Designing a minibinder against glycine cleavage system H protein

The site on the glycine cleavage system H protein of Ralstonia nicotianae mixes exposed hydrophobic side chains with acidic ones, spread over strands, loops and a helical stretch. A binder has to cover the nonpolar surface without stranding the neighboring carboxylates and backbone groups, which need either water or a polar partner. All structures and effects on binding described here are computed, and none has been measured.

Target sequence: MSNTPVELKYTESHEWVRTEADGTLTIGITDLAQEQLGDIVFLELPDTGRQVKQGEAIAVVESVKAASDIYAPVSGEVIASNADATESPESVNEDAYDAWLFKIKPANADDVNALLSADQYQAKAGA

The starting design is a helical minibinder of 88 residues: SDVQAELIRLAEEGRFFELRKETARYFRARREAGAPEENLRFFRALKEEMERLLAAATDERTRRQIEAVLKQIDRFIRVLEEDIAARQ

Predicted structure:
């Protein structure tokens, strides 16, 4: 069964978001998303310093079955991308919540509060 | 083939991110075309070329990058073998 940690926020496009102590956001794809994609073989992650808008396609995940865009959950600046994940994309399949993809410094700290709770995400994804 | 030569050139030039990206895109396109035996032969040949480059590499960073490509290719080979088995 897909795991949906209750402490995270989620998007309808299957991104998870963790708010760090300093207010920066760590983003990856959900366990459900990696299950639906199958074996992940390639990740294209955004450059550090890029300014992004909420809903903008900023990364690509490719599996043996499909390629999908990954979207910025909020507007802000990309401050990190996970080079280890690009070198070993299968880590996303092994543990989607450990295999973070990129980090954003949000333009507005409150924007994360509009994202889905675990229960809200499960209700939309479970349908 | 021309695609194999292009992929080998990327590896020789140290363009490993582009190599992994193009190899994955080529794999998906070829798998949709439905010729798994021909595709398996292609990726096995590509694997042999990458193993040759790995054996010749002296730089640890280059070796790690080629090993990552080999892991990717091995995954593609396994998928193609499963495709063939599923038809039988």
């Amino acid at each position: 069964m897909s795991n949906t940690p209750v402490e995270l926020k989620y998007t309808e496009s299957h991104e998870w978001v963790r708010t760090e102590a300093d207010g920066t956001l760590t983003i990856g794809i959900t366990d459900l998303a990696q299950e639906q994609l199958g074996d992940i073989v390639f990740l294209e992650l955004p450059d550090t310093g890029r300014q992004v808008k909420q809903g903008e396609a900023i990364a690509v995940v490719e599996s043996v079955k499909a390629a999908s865009d990954i979207y910025a959950p909020v507007s802000g600046e990309v401050i990190a991308s996970n080079a280890d994940a690009t070198e070993s994309p299968e880590s996303v399949n092994e543990d989607a919540y450990d295999a973070w993809l990129f980090k954003i410094k949000p333009a507005n700290a409150d924007d994360v509060n509009a994202l889905l709770s675990a229960d809200q995400y499960q209700a939309k994804a479970g349908a | 083939s021309d695609v194999q030569a292009e992929l080998i050139r990327l590896a020789e030039e140290g363009r490993f991110f582009e190599l992994r990206k193009e190899t994955a895109r080529y794999f998906r396109a070829r798998r949709e075309a439905g010729a798994p035996e021909e595709n398996l032969r292609f990726f096995r040949a590509l694997k042999e070329e990458m193993e040759r480059l790995l054996a010749a590499a002296t730089d640890e960073r280059t070796r790690r990058q080629i090993e990552a490509v080999l892991k990717q290719i091995d995954r593609f080979i396994r998928v193609l073998e499963e495709d063939i088995a599923a038809r039988q």

On binder helix 2, Phe17 lies against target Phe42 and Glu44, and Lys21 rests on that phenylalanine while pairing with the glutamate. Binder Phe27, Arg28 and Arg31 gather around target Val64, with Arg28 also reaching target Glu62 and Ala66. On helix 4, Lys71 and Arg75 form salt bridges with target Glu90 and Asp39 respectively, Gln72 and Phe76 meet target Val41, and Phe76 and Val79 touch target Val64. Every substitution is in the binder, and each candidate is compared with the parent sequence, the best design up to that point.

The first candidate, R25K+R31W+K71Q+Q72K, is computed to be unfavorable. It replaces the lysine paired with target Glu90, along with Arg31 and Gln72, which hydrogen bond to the target backbone at Val64 and Val41. Binder Arg25 only grazes target Glu62. The candidate cannot be placed reliably on the target, so lost polar contacts are only a plausible cause, and no single substitution can be blamed.

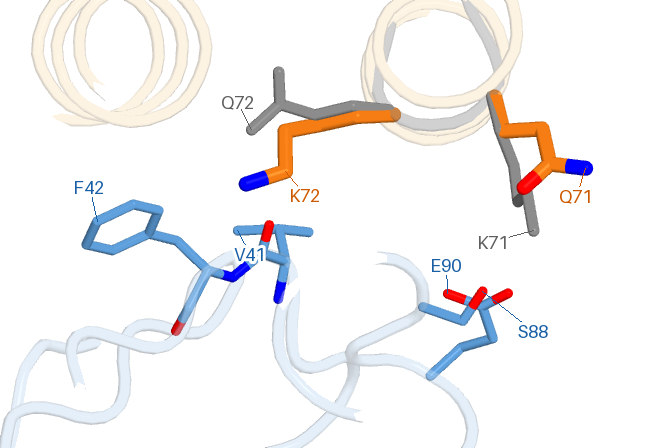
Q72K and K71Q laid onto the parent's pose, with old side chains in gray, new ones in orange, and target Val41, Phe42, Ser88 and Glu90 in blue. In every panel, a dashed line is a polar contact in that particular model; the text follows the consensus of the predictions, so the two can differ.

V79I gives a predicted loss. Binder Val79 sits against target Val64, and isoleucine keeps its branched, nonpolar character while adding a carbon. There may be little spare room here, although no dependable model of the complex is available to show a clash.

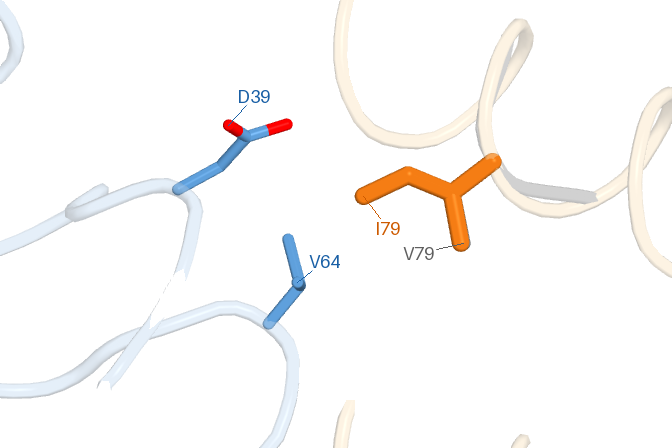
V79I superimposed on the parent's pose, with target Asp39 and Val64.

R20I+K21Y+R31M+R64K is predicted to bind more weakly. Tyrosine cannot reproduce the salt bridge from Lys21 to target Glu44, nor methionine the hydrogen bond from Arg31 to the backbone of target Val64. Binder Arg20 and Arg64 make only marginal contact in the parent. Removing positive charge opposite an acidic surface is a reasonable explanation, but the new binding geometry is uncertain.

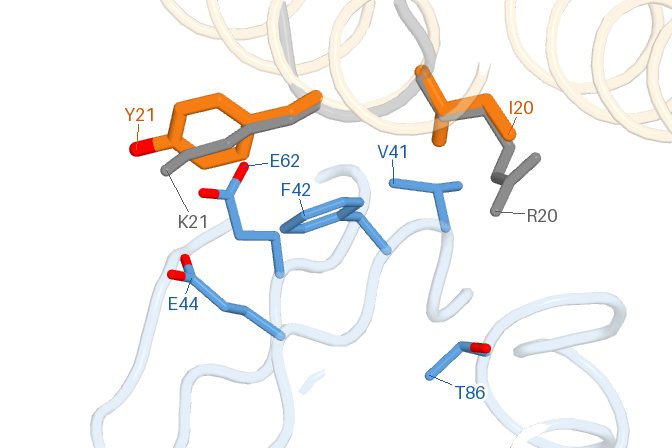
K21Y and R20I laid onto the parent's pose, with target Val41, Phe42, Glu44, Glu62 and Thr86.

F27W brings a large predicted gain and becomes the parent sequence. Where phenylalanine simply leans on target Val64, tryptophan hydrogen bonds to that residue's backbone. The indole combines an aromatic surface with an NH donor, which probably suits a loop offering a nonpolar side chain beside an accessible carbonyl. The gain comes even though binder Arg28 loses contact with target Ala66.

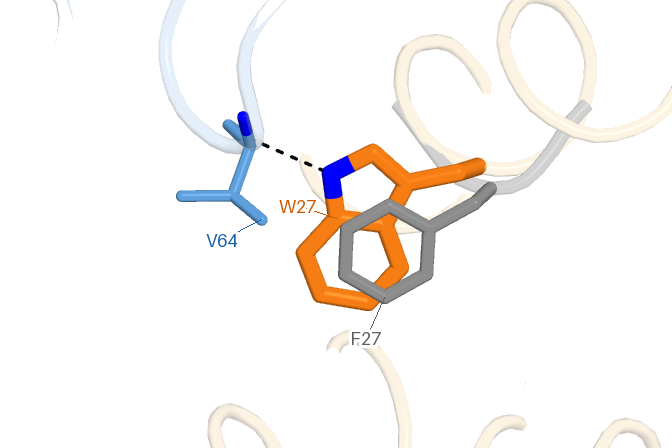
F27W beside target Val64.

R20A is predicted to destabilize the complex strongly. In the new parent, Arg20 lies against target Phe42, and alanine is probably too short to cover that ring. The substitution also removes a positive charge, and without a trustworthy structure the two effects cannot be separated.

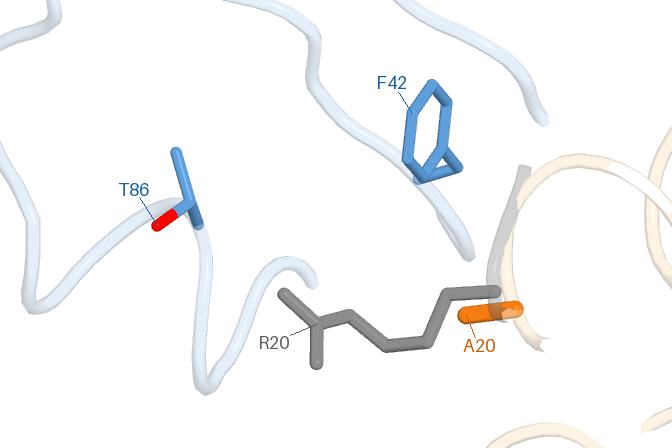
R20A overlaid on the parent's pose, with target Phe42 and Thr86.

K21T is computed to be highly unfavorable. Binder Lys21 suits its surroundings in two ways, with a hydrocarbon stem for target Phe42 and a charged tip for target Glu44. Short, neutral threonine is unlikely to do either job as well, though its own contacts remain unresolved.

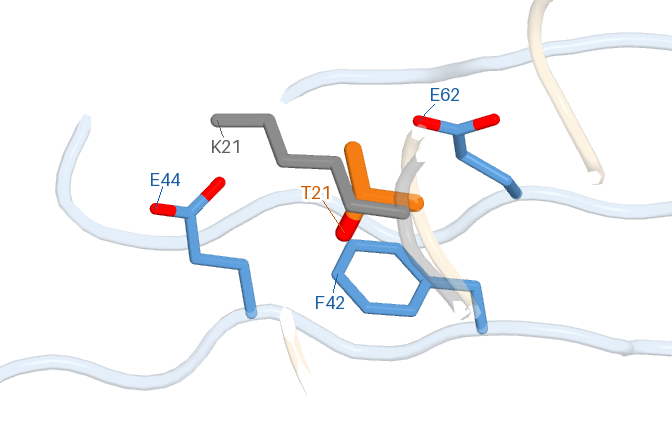
K21T laid onto the parent's pose, with target Phe42, Glu44 and Glu62.

With K21W, the design is predicted to bind much more weakly. Tryptophan offers ample nonpolar surface for target Phe42 but cannot form the salt bridge with target Glu44, and no convincing bound arrangement emerges. Since both a small and a large neutral residue fare badly, the position appears to need lysine's charge and flexible reach.

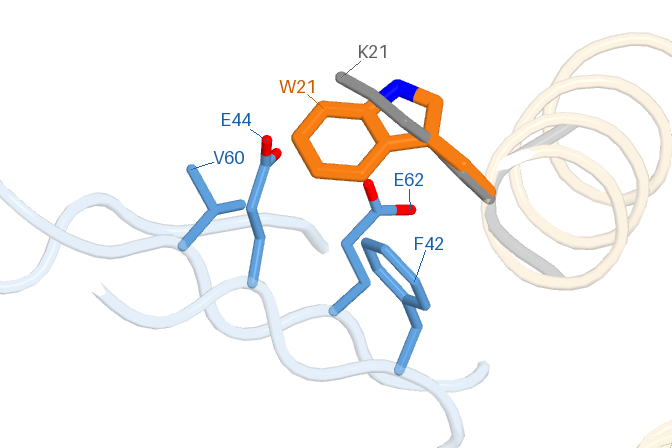
K21W superimposed on the parent's pose, with target Phe42, Glu44, Val60 and Glu62.

F76M produces a large predicted loss. Binder Phe76 spans target Val41 and Val64, while the placement of the methionine variant is uncertain. Methionine is also hydrophobic, so the result suggests that the breadth and rigidity of the ring matter for covering these valines.

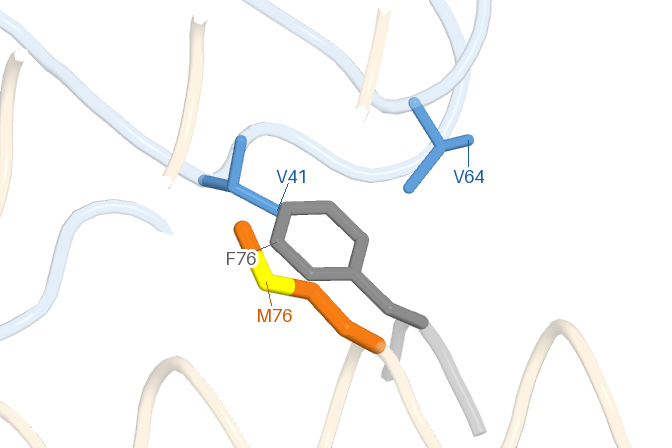
F76M with target Val41 and Val64.

F17K+R28Y+K71S+R75K is computed to be very unfavorable. Several contacts appear: Tyr28 lies along target Glu62, Ala66 and Ala67 and hydrogen bonds to the target backbone at Ser63 and Ala66, while binder Ala68 meets target Glu87. Lys75 keeps the contact with target Val41 and the salt bridge to target Glu90 that Arg75 has in this parent, leaves target Asp39, and bonds to the backbone of target Ile40.

Against this, position 28 gives up its salt bridge to target Glu62, and Lys17 scarcely reaches target Phe42. Ser71 loses the bonds that lysine makes to target Ser88 and Glu90, and binder Gln72 lets go of the backbone of target Val41. The new contacts apparently do not repay the lost ion pairs and aromatic packing, though the share of each substitution is unknown.

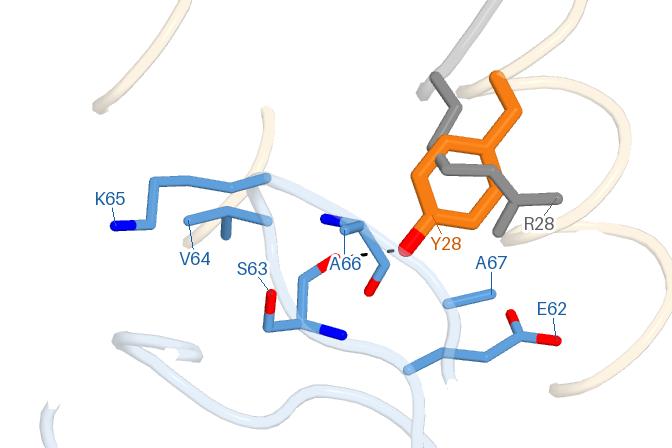
R28Y with the target segment from Glu62 to Ala67.

F17I+R28Y+A68I+K71Y is predicted to destabilize the complex severely. It too removes the ring of binder Phe17 and the charges paired with target Glu62 and Glu90, and it adds bulk where Ala68 just brushes target Glu87. The new contacts cannot be assigned with confidence. The overlap with the preceding candidate points toward binder positions 17, 28 and 71 without isolating any of them.

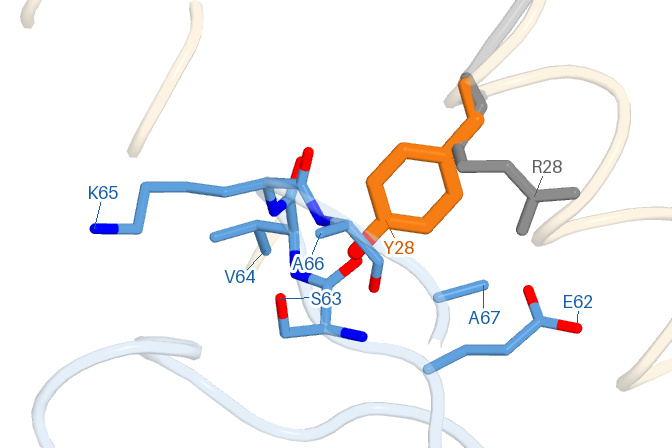
R28Y laid onto the parent's pose, with target residues Glu62 through Ala67.

K71R is predicted to bind more tightly and is carried forward. Arginine preserves lysine's hydrogen bond to target Ser88 and salt bridge with target Glu90, and adds a hydrogen bond to the backbone of target Glu87. The charge is unchanged, so the benefit likely comes from the broad guanidinium group, which can serve several neighboring acceptors at once.

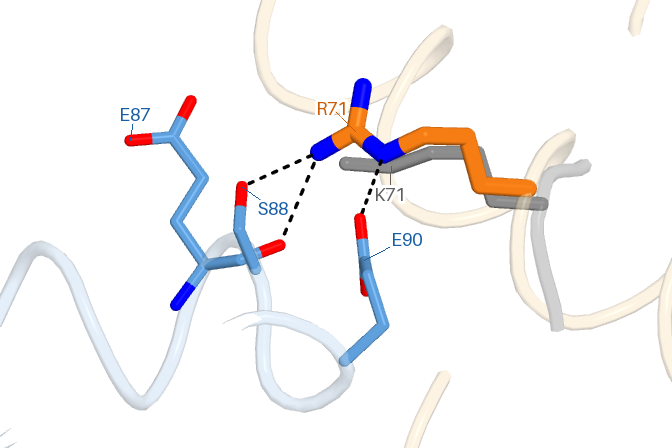
K71R with target Glu87, Ser88 and Glu90.

R75Q leaves predicted binding about the same, and the parent sequence stays. In this parent, Arg75 pairs with target Asp39 and touches target Val41. Glutamine keeps the valine contact and trades the salt bridge for a hydrogen bond to the backbone of target Ile40. Positive charge therefore seems dispensable at this position.

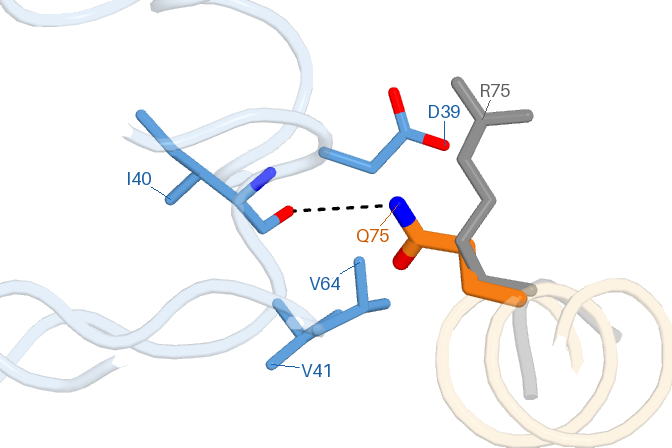
R75Q with target Asp39, Ile40, Val41 and Val64.

A24V is computed to be favorable and joins the parent sequence. Alanine hardly reaches target Val41, Phe42 and Glu62, whereas valine settles against the latter two, probably filling a gap in the interface. Binder Arg28 also gains a hydrogen bond to the backbone of target Ser63 and regains contact with target Ala66, so part of the benefit may be indirect.

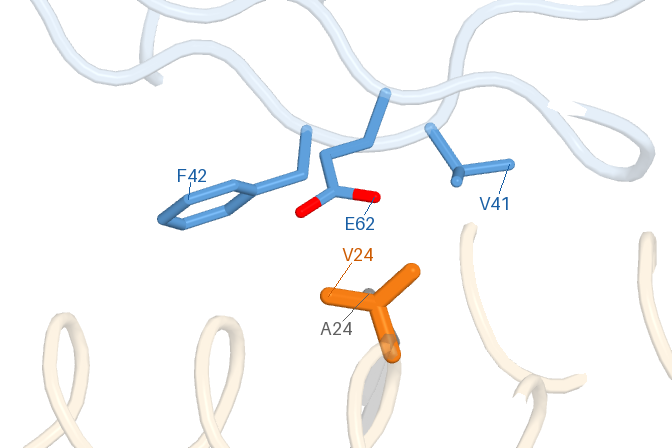
A24V with target Val41, Phe42 and Glu62.

I73L is computed to be roughly neutral and is not kept. Neither isomer makes lasting contact with the target, which fits a conservative exchange outside the binding surface.

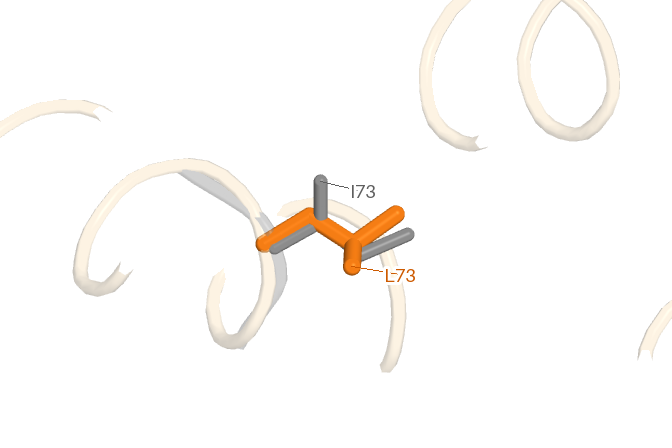
I73L, with no target residue near enough to be drawn.

For F17K+K21W+W27L+R64K, the result is a large predicted loss. The parent's Phe17 and Lys21 both engage target Phe42 and Glu44, Trp27 bonds to the backbone of target Val64, and binder Arg64 now pairs with target Glu87. No reliable arrangement is found for the candidate. K21W is already very unfavorable alone in an earlier parent and leucine lacks the indole donor, so there are several possible causes.

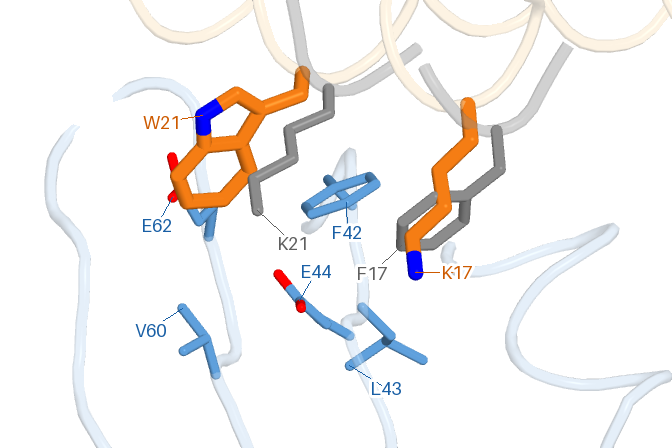
K21W and F17K with target Phe42, Leu43, Glu44, Val60 and Glu62.

R20K+E48G+A68S+R75T is predicted to stabilize the complex, and all four substitutions are carried forward. Lys20 keeps arginine's contact with target Phe42 and adds a hydrogen bond to the backbone of target Thr86. Unlike the alanine tried earlier, it retains length and charge. Ser68 stays against target Glu87, as alanine does in the parent, and also bonds to its backbone.

Thr75 gives up the salt bridge with target Asp39 but rests against that residue and target Val41, in line with the tolerance for glutamine there. Binder position 48 has no persistent target contact before or after, and Trp27 gains packing against target Val64. The new backbone hydrogen bonds may explain the gain, but no substitution can be credited individually.

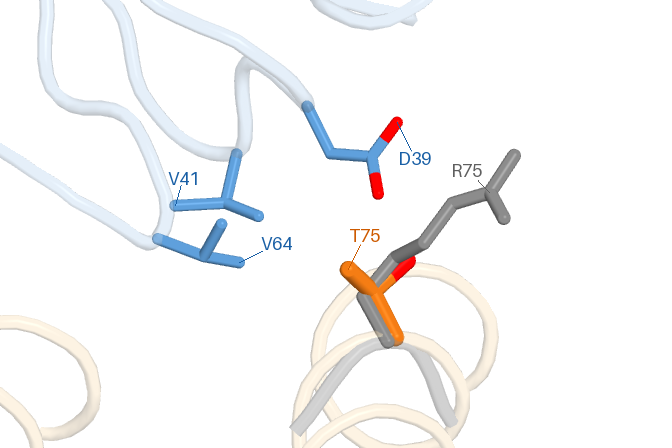
R75T with target Asp39, Val41 and Val64.

R15K makes no appreciable difference to predicted binding and is not adopted. The position lies in a binder loop, the charge is conserved, and neither side chain holds a contact with the target.

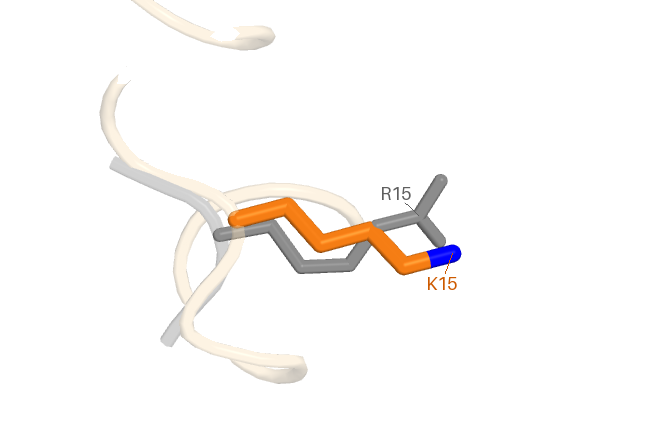
R15K, with no target residue close enough to show.

R31Y is computed to be about as favorable as the parent sequence, which is retained. Although Arg31 bonds to the backbone of target Val64 in the starting design, it has no stable contact in this parent, and tyrosine makes none either. Binder Trp27 may have taken over that role.

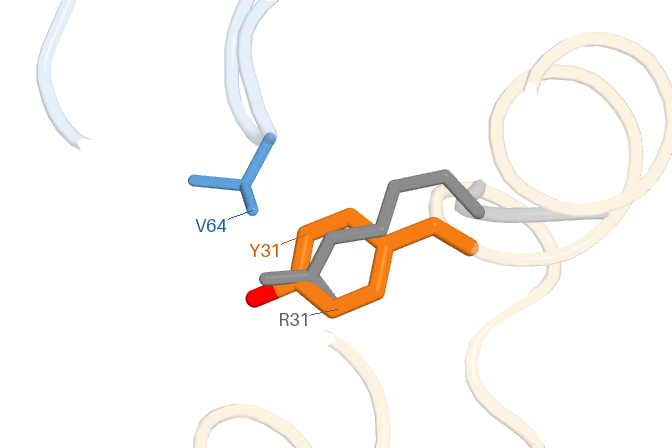
R31Y with target Val64.

The best design overall carries R20K+A24V+F27W+E48G+A68S+K71R+R75T. It is predicted to bind much more tightly than the starting design, and its interface is modelled with confidence.

Final sequence: SDVQAELIRLAEEGRFFELKKETVRYWRARREAGAPEENLRFFRALKGEMERLLAAATDERTRRQIESVLRQIDTFIRVLEEDIAARQ

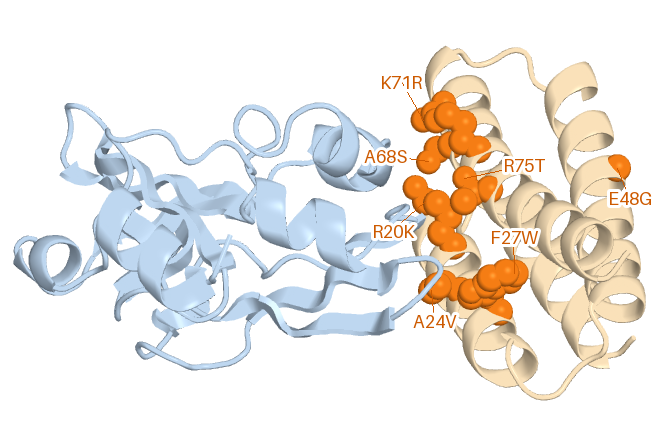
The whole final complex, with the target in pale blue, the binder in pale orange, and side chains that differ from the start as orange spheres.

The predictions favor a binder that covers two nonpolar patches on the target. Around target Phe42, they favor long, positively charged side chains at binder positions 20 and 21 and a compact hydrophobic residue such as valine at 24. Binder Phe17 completes this patch, though it is only ever replaced in combination. Around target Val41 and Val64, they favor tryptophan at binder position 27 for its ring and backbone hydrogen bond, phenylalanine at 76, and valine over isoleucine at 79.

Around those patches, the favored design matches acids with cations and the target backbone with hydrogen bonding partners. Binder Lys21, Arg28, Arg64, Arg71 and Arg78 pair with target Glu44, Glu62, Glu87, Glu90 and Asp39 respectively, with direct support from single substitutions for Lys21 and Arg71. Binder Ser68 and Gln72 bond to the target backbone, and position 75 accepts a neutral polar residue. The predictions argue against trimming position 20 to alanine, neutralizing position 21, exchanging the ring at 76 for a flexible chain, or giving up several salt bridges together, even when new contacts appear in their place.